# A nanobody against glutathione gamma-glutamylcysteinyltransferase

The target, glutathione gamma-glutamylcysteinyltransferase from Aplanochytrium stocchinoi (possibly one domain of it): MCINLIGYCGPASAVMTLNNVVPRSEALVDPIYSPYPYYTQDAWIQDMCVKQVLGIGSKPWRGMSLEQEAAALSCTKDIRVSTVFADDSHDNKALINLMKMQLQQGSYIIANILRTDIDEKGYGHFSPIAAFHEKEQRETLFLFMDVARYKYGPVWVPADELVNAMRAKDPFSGRPRGFLIVSKQKVNQTWSQADF

The starting nanobody, a 124-residue VHH: QVQLVESGGGLVQAGGSLTLSCVASGRTFSLLAMGWFRQAPGKEREFVAAISLVRGSTNYADSVKGRFTISRDDAKNTVYLQMNSLKPEETAVYYCAASNSNVIDSDTSYVNYWGQGTQVTVSS

Modelled complex:
Amino acid sequence: MCINLIGYCGPASAVMTLNNVVPRSEALVDPIYSPYPYYTQDAWIQDMCVKQVLGIGSKPWRGMSLEQEAAALSCTKDIRVSTVFADDSHDNKALINLMKMQLQQGSYIIANILRTDIDEKGYGHFSPIAAFHEKEQRETLFLFMDVARYKYGPVWVPADELVNAMRAKDPFSGRPRGFLIVSKQKVNQTWSQADF
Amino acid sequence: QVQLVESGGGLVQAGGSLTLSCVASGRTFSLLAMGWFRQAPGKEREFVAAISLVRGSTNYADSVKGRFTISRDDAKNTVYLQMNSLKPEETAVYYCAASNSNVIDSDTSYVNYWGQGTQVTVSS
Repeated sequence: MCINLIGYCGPASAVMTLNNVVPRSEALVDPIYSPYPYYTQDAWIQDMCVKQVLGIGSKPWRGMSLEQEAAALSCTKDIRVSTVFADDSHDNKALINLMKMQLQQGSYIIANILRTDIDEKGYGHFSPIAAFHEKEQRETLFLFMDVARYKYGPVWVPADELVNAMRAKDPFSGRPRGFLIVSKQKVNQTWSQADF
Repeated sequence: QVQLVESGGGLVQAGGSLTLSCVASGRTFSLLAMGWFRQAPGKEREFVAAISLVRGSTNYADSVKGRFTISRDDAKNTVYLQMNSLKPEETAVYYCAASNSNVIDSDTSYVNYWGQGTQVTVSS
């Protein structure tokens, strides 16, 4: 659980996402799992770019902000990482629709939320969102992949509840929480003549 | 929110050079991907150059590679576009762009913030 392993929700969510986004032939190889190219938390946090972005080894590990998660993910080649803050400029309907559209297009979402229902001290949480489901009366549910509670399966969460949990200020950054949209950048080359 | 203000536009002879600047305010500059687009009269806005969150990552439109250089100075919250060997067809309004995405490319839907633009005119 993130409460018991403060700051490990970010790396767990990142690794789960990268293992779905990045082709096996391009994946980071952990020596323990050689020759199988998987992202593991241990291998990911040892990457020099990730260590530099997160300040690993320069101070005690206390977790990461939404922006730090985005920057650390950006150390991975050929992926797009977009940060969406759940601030006052975005209503719940707009954020929910964006998440739905992105999931339908095959993008991955990492939610950054305050989990007071399981986080007694109000610390934040990162978890992938695997799917959505429409209920009667247009109620949307998101499938929450709770990386902090490994013995619990995925949980369907009402979309408004999930988005409301993103709006709390993150004590690590001083900014609102939100979500990341992660996808494979399909065009790896320079701009072609057809792009203009 | 983020405000972007371009400067450095003007009139220059073909083959000449010009440096554009864009100052960002209202948010931490080092957390934004920055880029430049341009729009000639009667044409669509087109990608010119971008510099990502990850240091040293730059991307250029093919038409400007080797002639244009994008750079950033996080201490001044400023992105620069050095334009060398300018051609008359590069006459356009140049727009600074910023994104909450780690990269900016030709897909403008990822651009979150636009400047008001600065006119560059390349005379023959």

The site combined a helical surface carrying the target's Glu67 and Ser74 with a strand running from Ile79 to Phe85. The nanobody's CDR3 hydrogen-bonded along that strand, and its Asp105 formed a salt bridge with target Arg80. CDR1 lay by Glu67, Phe85 and Arg175, while CDR2 touched Ser74 and Trp191. Numbering is sequential along each chain and follows no antibody scheme.

All structures and effects here came from structure prediction, and no binding was measured. Each variant was compared with the parent sequence, meaning the best design up to that point.

## CDR1 and the Glu67 helix

L31T changed a CDR1 leucine that packed against the target's Glu67. Predicted affinity was much lower, and the nanobody could no longer be placed reliably. Threonine is shorter and more polar, so with the rest of the loop unchanged it probably could not supply the leucine's packing.

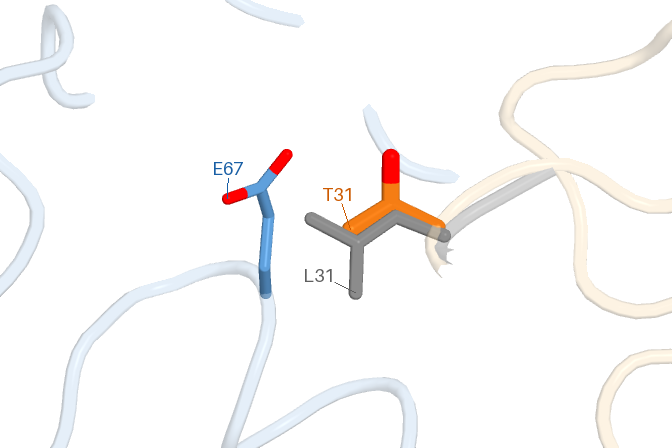
L31T overlaid on the parent pose near Glu67, with the old side chain gray, the new one orange and target residues blue. These views use one predicted model apiece and draw its polar contacts as dashes; the text counts only contacts that most of the models share.

L31Y put an aromatic ring in place of the same leucine beside Glu67. This change was computed to be favorable, and the variant became the parent sequence. The pose shifted, and Tyr31 packed on target Gln68 and Ala71 as well as Glu67. The ring plausibly helped by covering more of the helix.

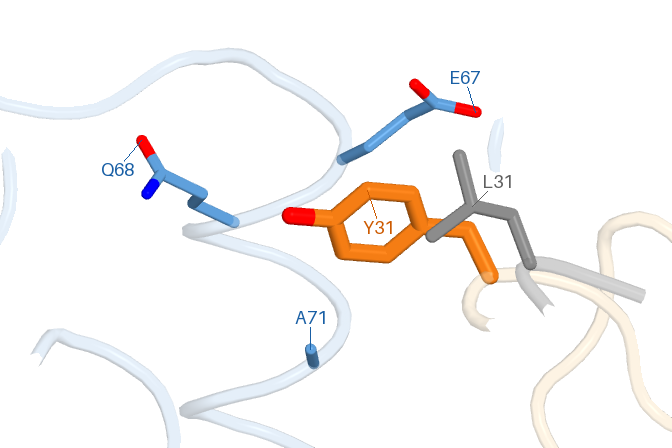
L31Y with target Glu67, Gln68 and Ala71.

Y31E exchanged that ring, with its contacts to Glu67, Gln68 and Ala71, for an acid. The variant was expected to be a far weaker binder and had no dependable pose. Losing the ring while bringing a negative charge up to Glu67 was the likely cause.

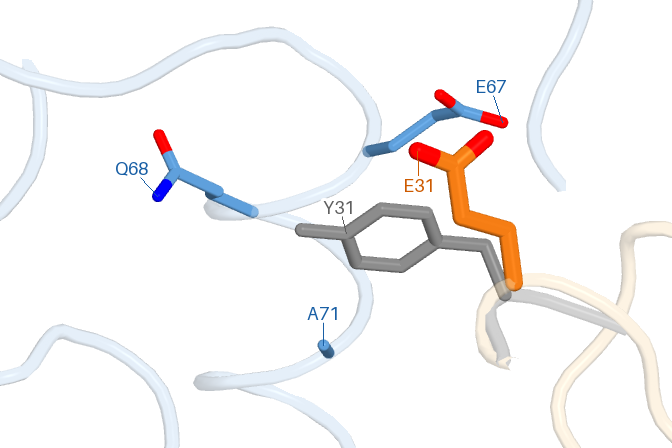
Y31E superposed on the parent pose beside target Glu67, Gln68 and Ala71.

## The CDR3 strand and neighboring loops

R27K/S57T/S101G touched all three CDRs. Arg27 formed a salt bridge with target Glu67 and lay against the like-charged Arg175, Ser57 had no persistent contact, and Ser101 hydrogen-bonded to target Ser82. Together the changes were computed to be strongly unfavorable, leaving the binding mode uncertain. Glycine removes a hydroxyl and loosens the backbone, and lysine offers fewer hydrogen bonds than arginine, but the effects could not be separated.

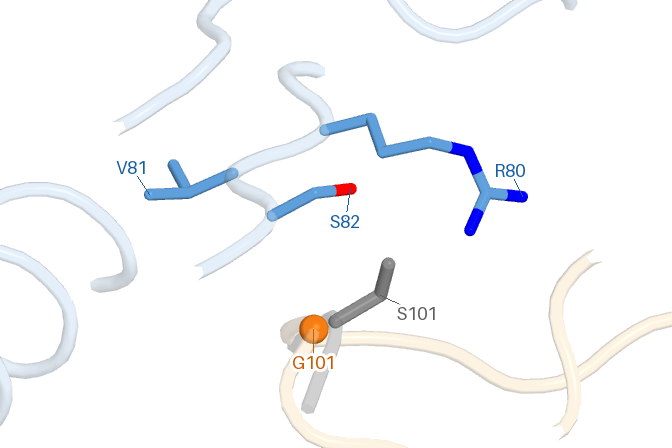
S101G, laid onto the parent pose, with target Arg80, Val81 and Ser82.

N102F replaced a well-connected CDR3 residue. Asn102 packed on target Ser74, Arg80 and Val81, hydrogen-bonded through its side chain to Ser74 and the backbone of Ile79 and Val81, and paired its own backbone with Val81. Predicted affinity fell sharply, and no convincing complex emerged. A phenyl ring cannot make those side-chain bonds and may also have been too bulky.

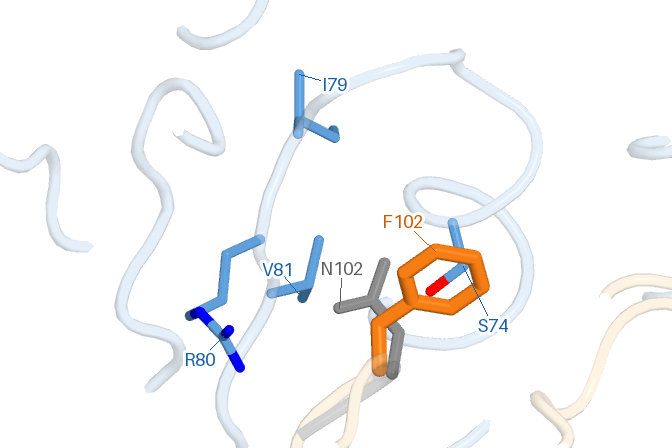
N102F in the parent pose, among target Ser74, Ile79, Arg80 and Val81.

S52A removed a hydroxyl from a CDR2 residue with no lasting target contact. Predicted affinity was essentially unchanged, and the parent sequence was kept. Ala52 made no steady contact either, while nearby Val54 traded target Val53 for Cys49. The hydroxyl apparently contributed little.

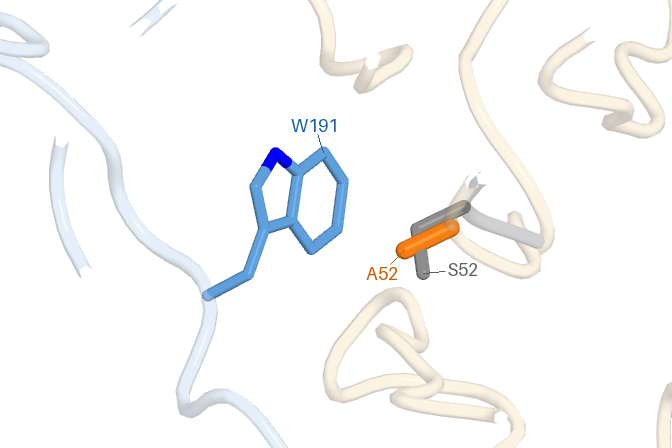
S52A with target Trp191.

Y31V/N100T/N102T introduced three beta-branched residues. Tyr31 had covered the Glu67 helix, Asn100 packed on target Thr83 and paired with its backbone, and Asn102 linked Ser74 to the strand. A much weaker binder was expected, with no trustworthy placement. Loss of the ring or of the Asn102 amide could have been responsible, though no single change could be blamed.

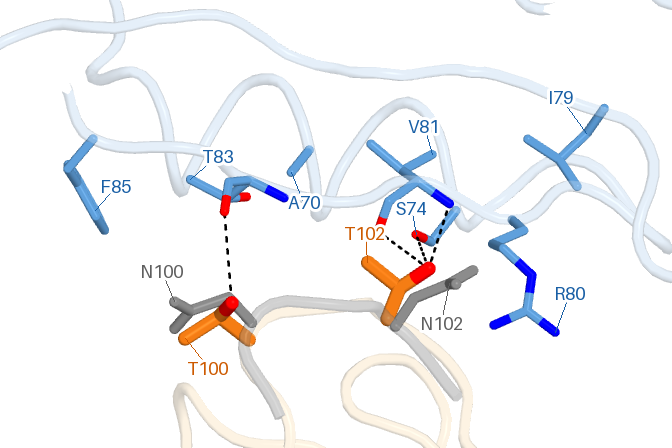
N102T and N100T with target Ser74, Arg80, Val81 and Thr83.

## Contacts around the strand

R55I changed a CDR2 arginine that packed on the target's Cys49. It was computed to be highly unfavorable, and the pose became uncertain. That modest contact did not explain so large an effect, although the arginine's reach or charge may have mattered.

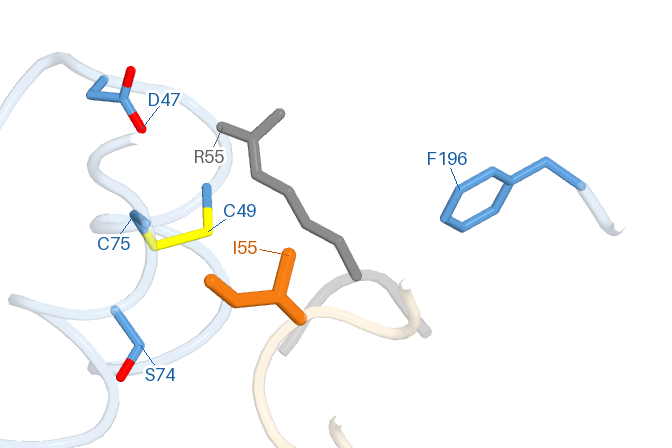
R55I overlaid on the parent pose near target Asp47, Cys49, Ser74 and Cys75.

Y110K substituted lysine for a CDR3 tyrosine resting against target Arg80. Predicted affinity dropped steeply, and the model settled on no reliable arrangement. An aromatic face suits an arginine neighbor, whereas lysine probably lost that packing and added repulsion.

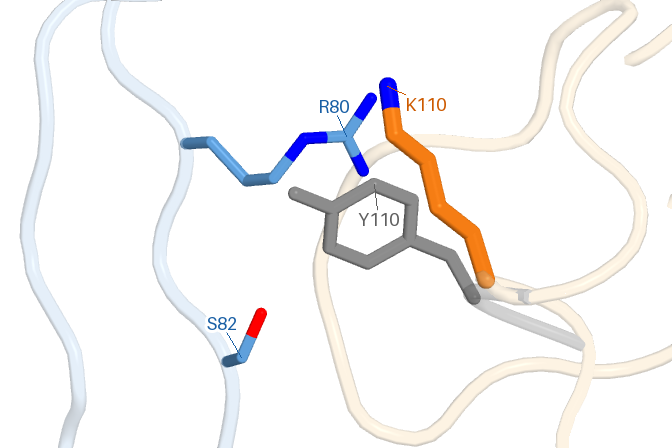
Y110K placed on the parent pose beside target Arg80 and Ser82.

Y31L/S57T/N100T restored the original leucine in place of the tyrosine on Glu67, Gln68 and Ala71. It also altered Ser57, which lacked a steady contact, and Asn100, which paired with target Thr83. The variant was expected to be a weaker binder. Leu31 reached only Glu67, Thr57 remained out of steady contact, and Thr100 added a hydrogen bond to the Thr83 backbone. Reduced helix coverage fitted the earlier comparison of leucine with tyrosine, but the threonines may have contributed.

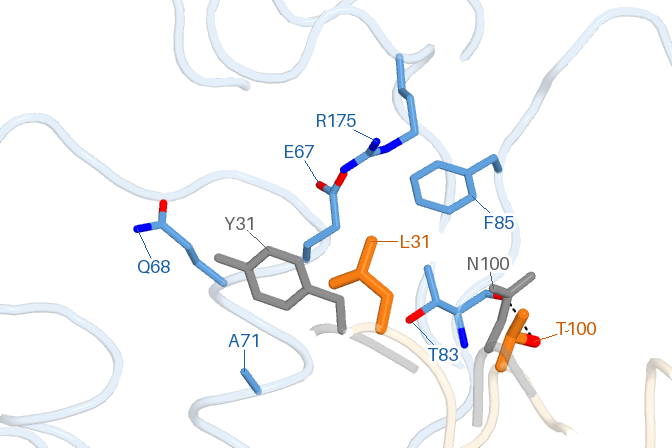
N100T and Y31L with target Glu67, Gln68, Ala71 and Thr83.

Y110F took only the hydroxyl from the tyrosine on target Arg80. Predicted affinity was higher, so the change was carried forward alongside Tyr31. Phe110 kept Arg80 and also packed on Trp191 and Gln193. The nanobody's Ser101 gained a hydrogen bond to Arg80, and its Ser109 gained backbone hydrogen bonds with target Ser192 and Gln193. The ring seemed to be the useful part, perhaps nestling in more easily without a polar tip.

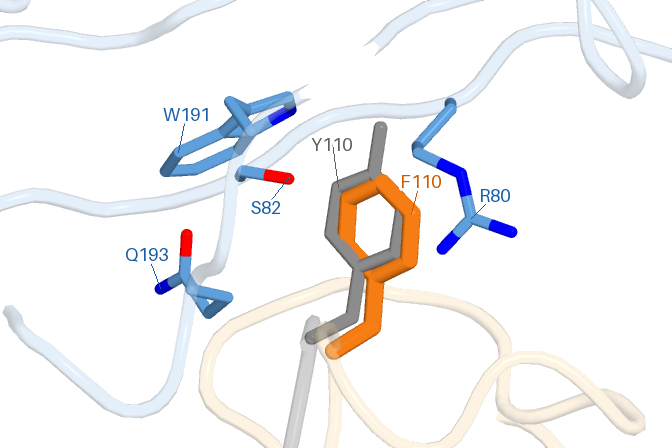
Y110F with target Arg80, Ser82, Trp191 and Gln193.

N100T was then made alone, at the asparagine whose backbone paired with target Thr83. It was computed to be unfavorable. Thr100 kept the pairing and added packing and another hydrogen bond to Thr83, but the nanobody's Ser109 lost its contacts with Ser192 and Gln193. The local gain may have been outweighed by a disturbance farther along CDR3.

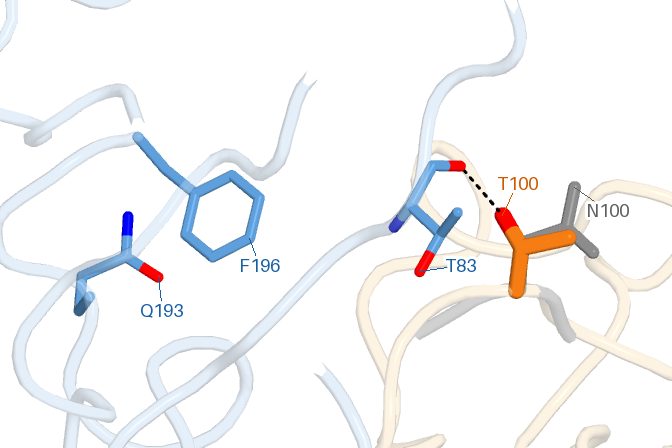
N100T with target Thr83, Gln193 and Phe196.

## CDR1 between Glu67 and Arg175

F29S shrank a CDR1 phenylalanine that had no steady contact with the target. Predicted affinity was lower. The pose moved, and Ser29 only grazed target Arg175. Ser30 picked up target Phe85 and Leu32 picked up Ala70 and Ala71, but Arg27 lost both Phe85 and its salt bridge to Glu67, and Tyr31 also left Glu67. Phe29 had probably shaped the loop in a way that suited those residues.

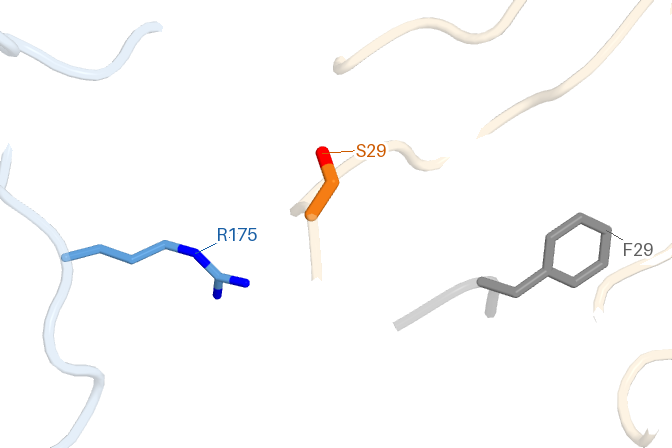
F29S near target Arg175, with the earlier binder laid onto the new pose.

F29S/Y31T/N112K combined the same change at Phe29 with removal of the tyrosine on Glu67, Gln68 and Ala71. It also replaced CDR3 Asn112, which packed on target Gln193 and hydrogen-bonded to its backbone. This variant was expected to be a stronger binder and became the parent sequence.

The pose shifted, and neither Thr31 nor Lys112 held a steady contact. Instead, Ser29 hydrogen-bonded to target Glu67, while Ser30 packed on Glu67 and Phe85 and hydrogen-bonded to Arg175. Arg27 kept its salt bridge. Ser29 and Thr31 had each been computed to be unfavorable in other backgrounds, so the loop may have found a new fit that needed both. The part played by Lys112 was not isolated.

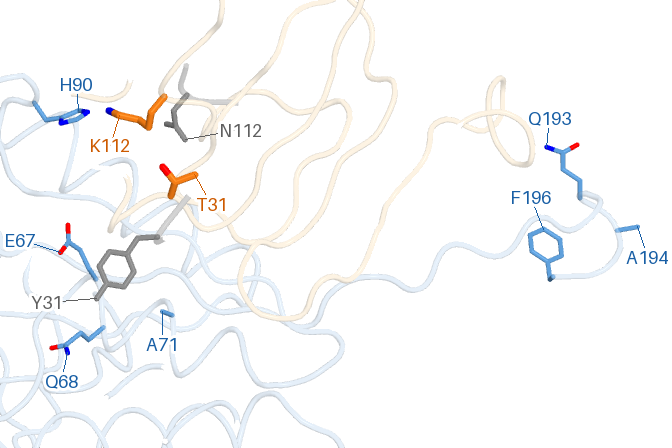
N112K and Y31T with target Glu67, Gln68, Ala71 and Gln193.

## CDR3 beside Arg80 and Val81

N102I replaced the asparagine that, in the shifted pose, still packed on target Ser74, Arg80 and Val81 and bonded to the backbone of Ile79 and Val81. The change was computed to be very unfavorable, with no credible docking. Isoleucine is much nearer asparagine in size than phenylalanine is, which suggested that the missing amide mattered beyond any crowding.

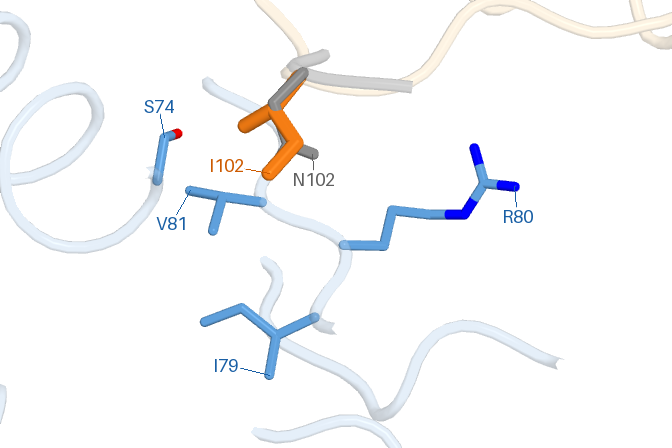
N102I overlaid on the parent pose with target Ser74, Ile79, Arg80 and Val81.

N102Y put a hydroxyl-bearing ring at the same junction of Ser74 and the strand. Predicted affinity was far lower, and the complex was poorly defined. A hydroxyl at the end of a long, rigid side chain presumably could not reproduce the amide's close bonds to the target backbone.

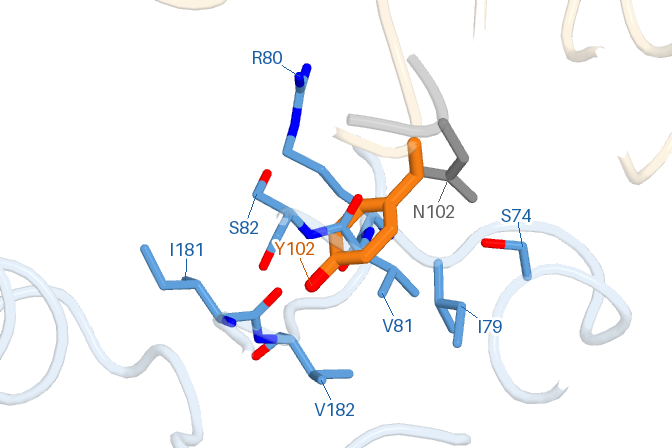
N102Y in the parent pose near target Ser74, Ile79, Arg80, Val81 and Ile181.

N102R/V103I/F110I altered Asn102 along with two other CDR3 residues. Val103 packed on target Arg80 and Gln185 and bonded to Arg80 through its backbone, while Phe110 now lay on Ser82 and Ile181. The variant was expected to be a much weaker binder and could not be positioned with confidence. It gave up both the amide and the ring and put a positive charge near Arg80, any of which might have been costly.

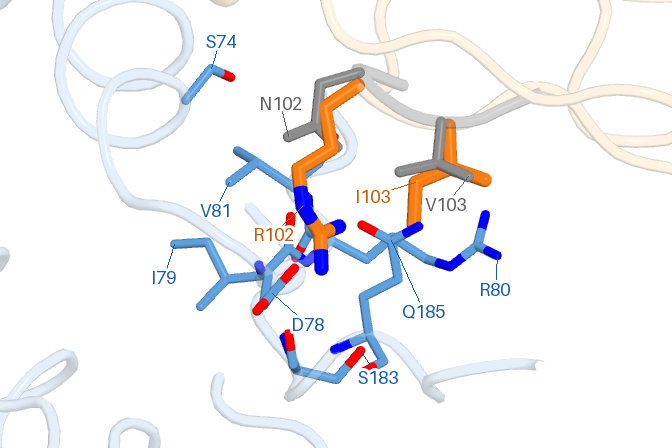
N102R and V103I, laid onto the parent pose, with target Ser74, Arg80, Val81 and Gln185.

## What the predictions favored at this site

The best design was the F29S/Y31T/N112K variant, which differed from the start by F29S/L31T/Y110F/N112K. Its predicted affinity was much higher than the starting nanobody's, and its interface was modelled with confidence.

Its sequence: QVQLVESGGGLVQAGGSLTLSCVASGRTSSTLAMGWFRQAPGKEREFVAAISLVRGSTNYADSVKGRFTISRDDAKNTVYLQMNSLKPEETAVYYCAASNSNVIDSDTSFVKYWGQGTQVTVSS

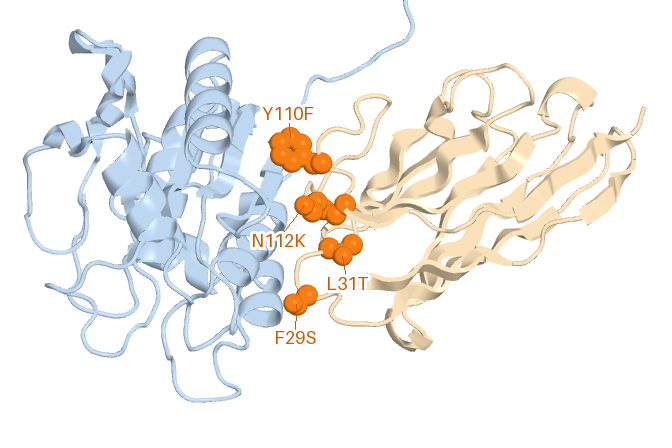
The final complex, with the target pale blue, the nanobody pale orange and side chains that differ from the start as orange spheres.

The predictions favored a CDR3 paired with the target strand through the backbones of Asn100 and Asn102. Position 102 appeared to need a compact amide for the backbone of Ile79 and Val81, since every variant replacing it fared much worse. Ser101 supplied a small hydroxyl for target Ser82, and Val103 and Asp105 engaged Arg80, though none was changed alone. Position 110 favored an aromatic ring, phenylalanine over tyrosine.

On the helical side, the target's Glu67 was served either by a large ring at nanobody position 31 or, in the best design, by small polar residues at 29 and 30, with the Arg27 salt bridge present in both arrangements. Leu32 and Val54 provided nonpolar packing around target Ala70, Ala71 and Cys75. Arg55, which ended up against Ser74, Cys75 and Lys77, was worth keeping.

The predictions argued against an acid at 31 beside Glu67, a lysine at 110 beside Arg80, isoleucine at 55 and threonine at 100. They also argued against shrinking position 29 or 31 in isolation, because the value of a CDR1 side chain seemed to depend on how the whole loop sat.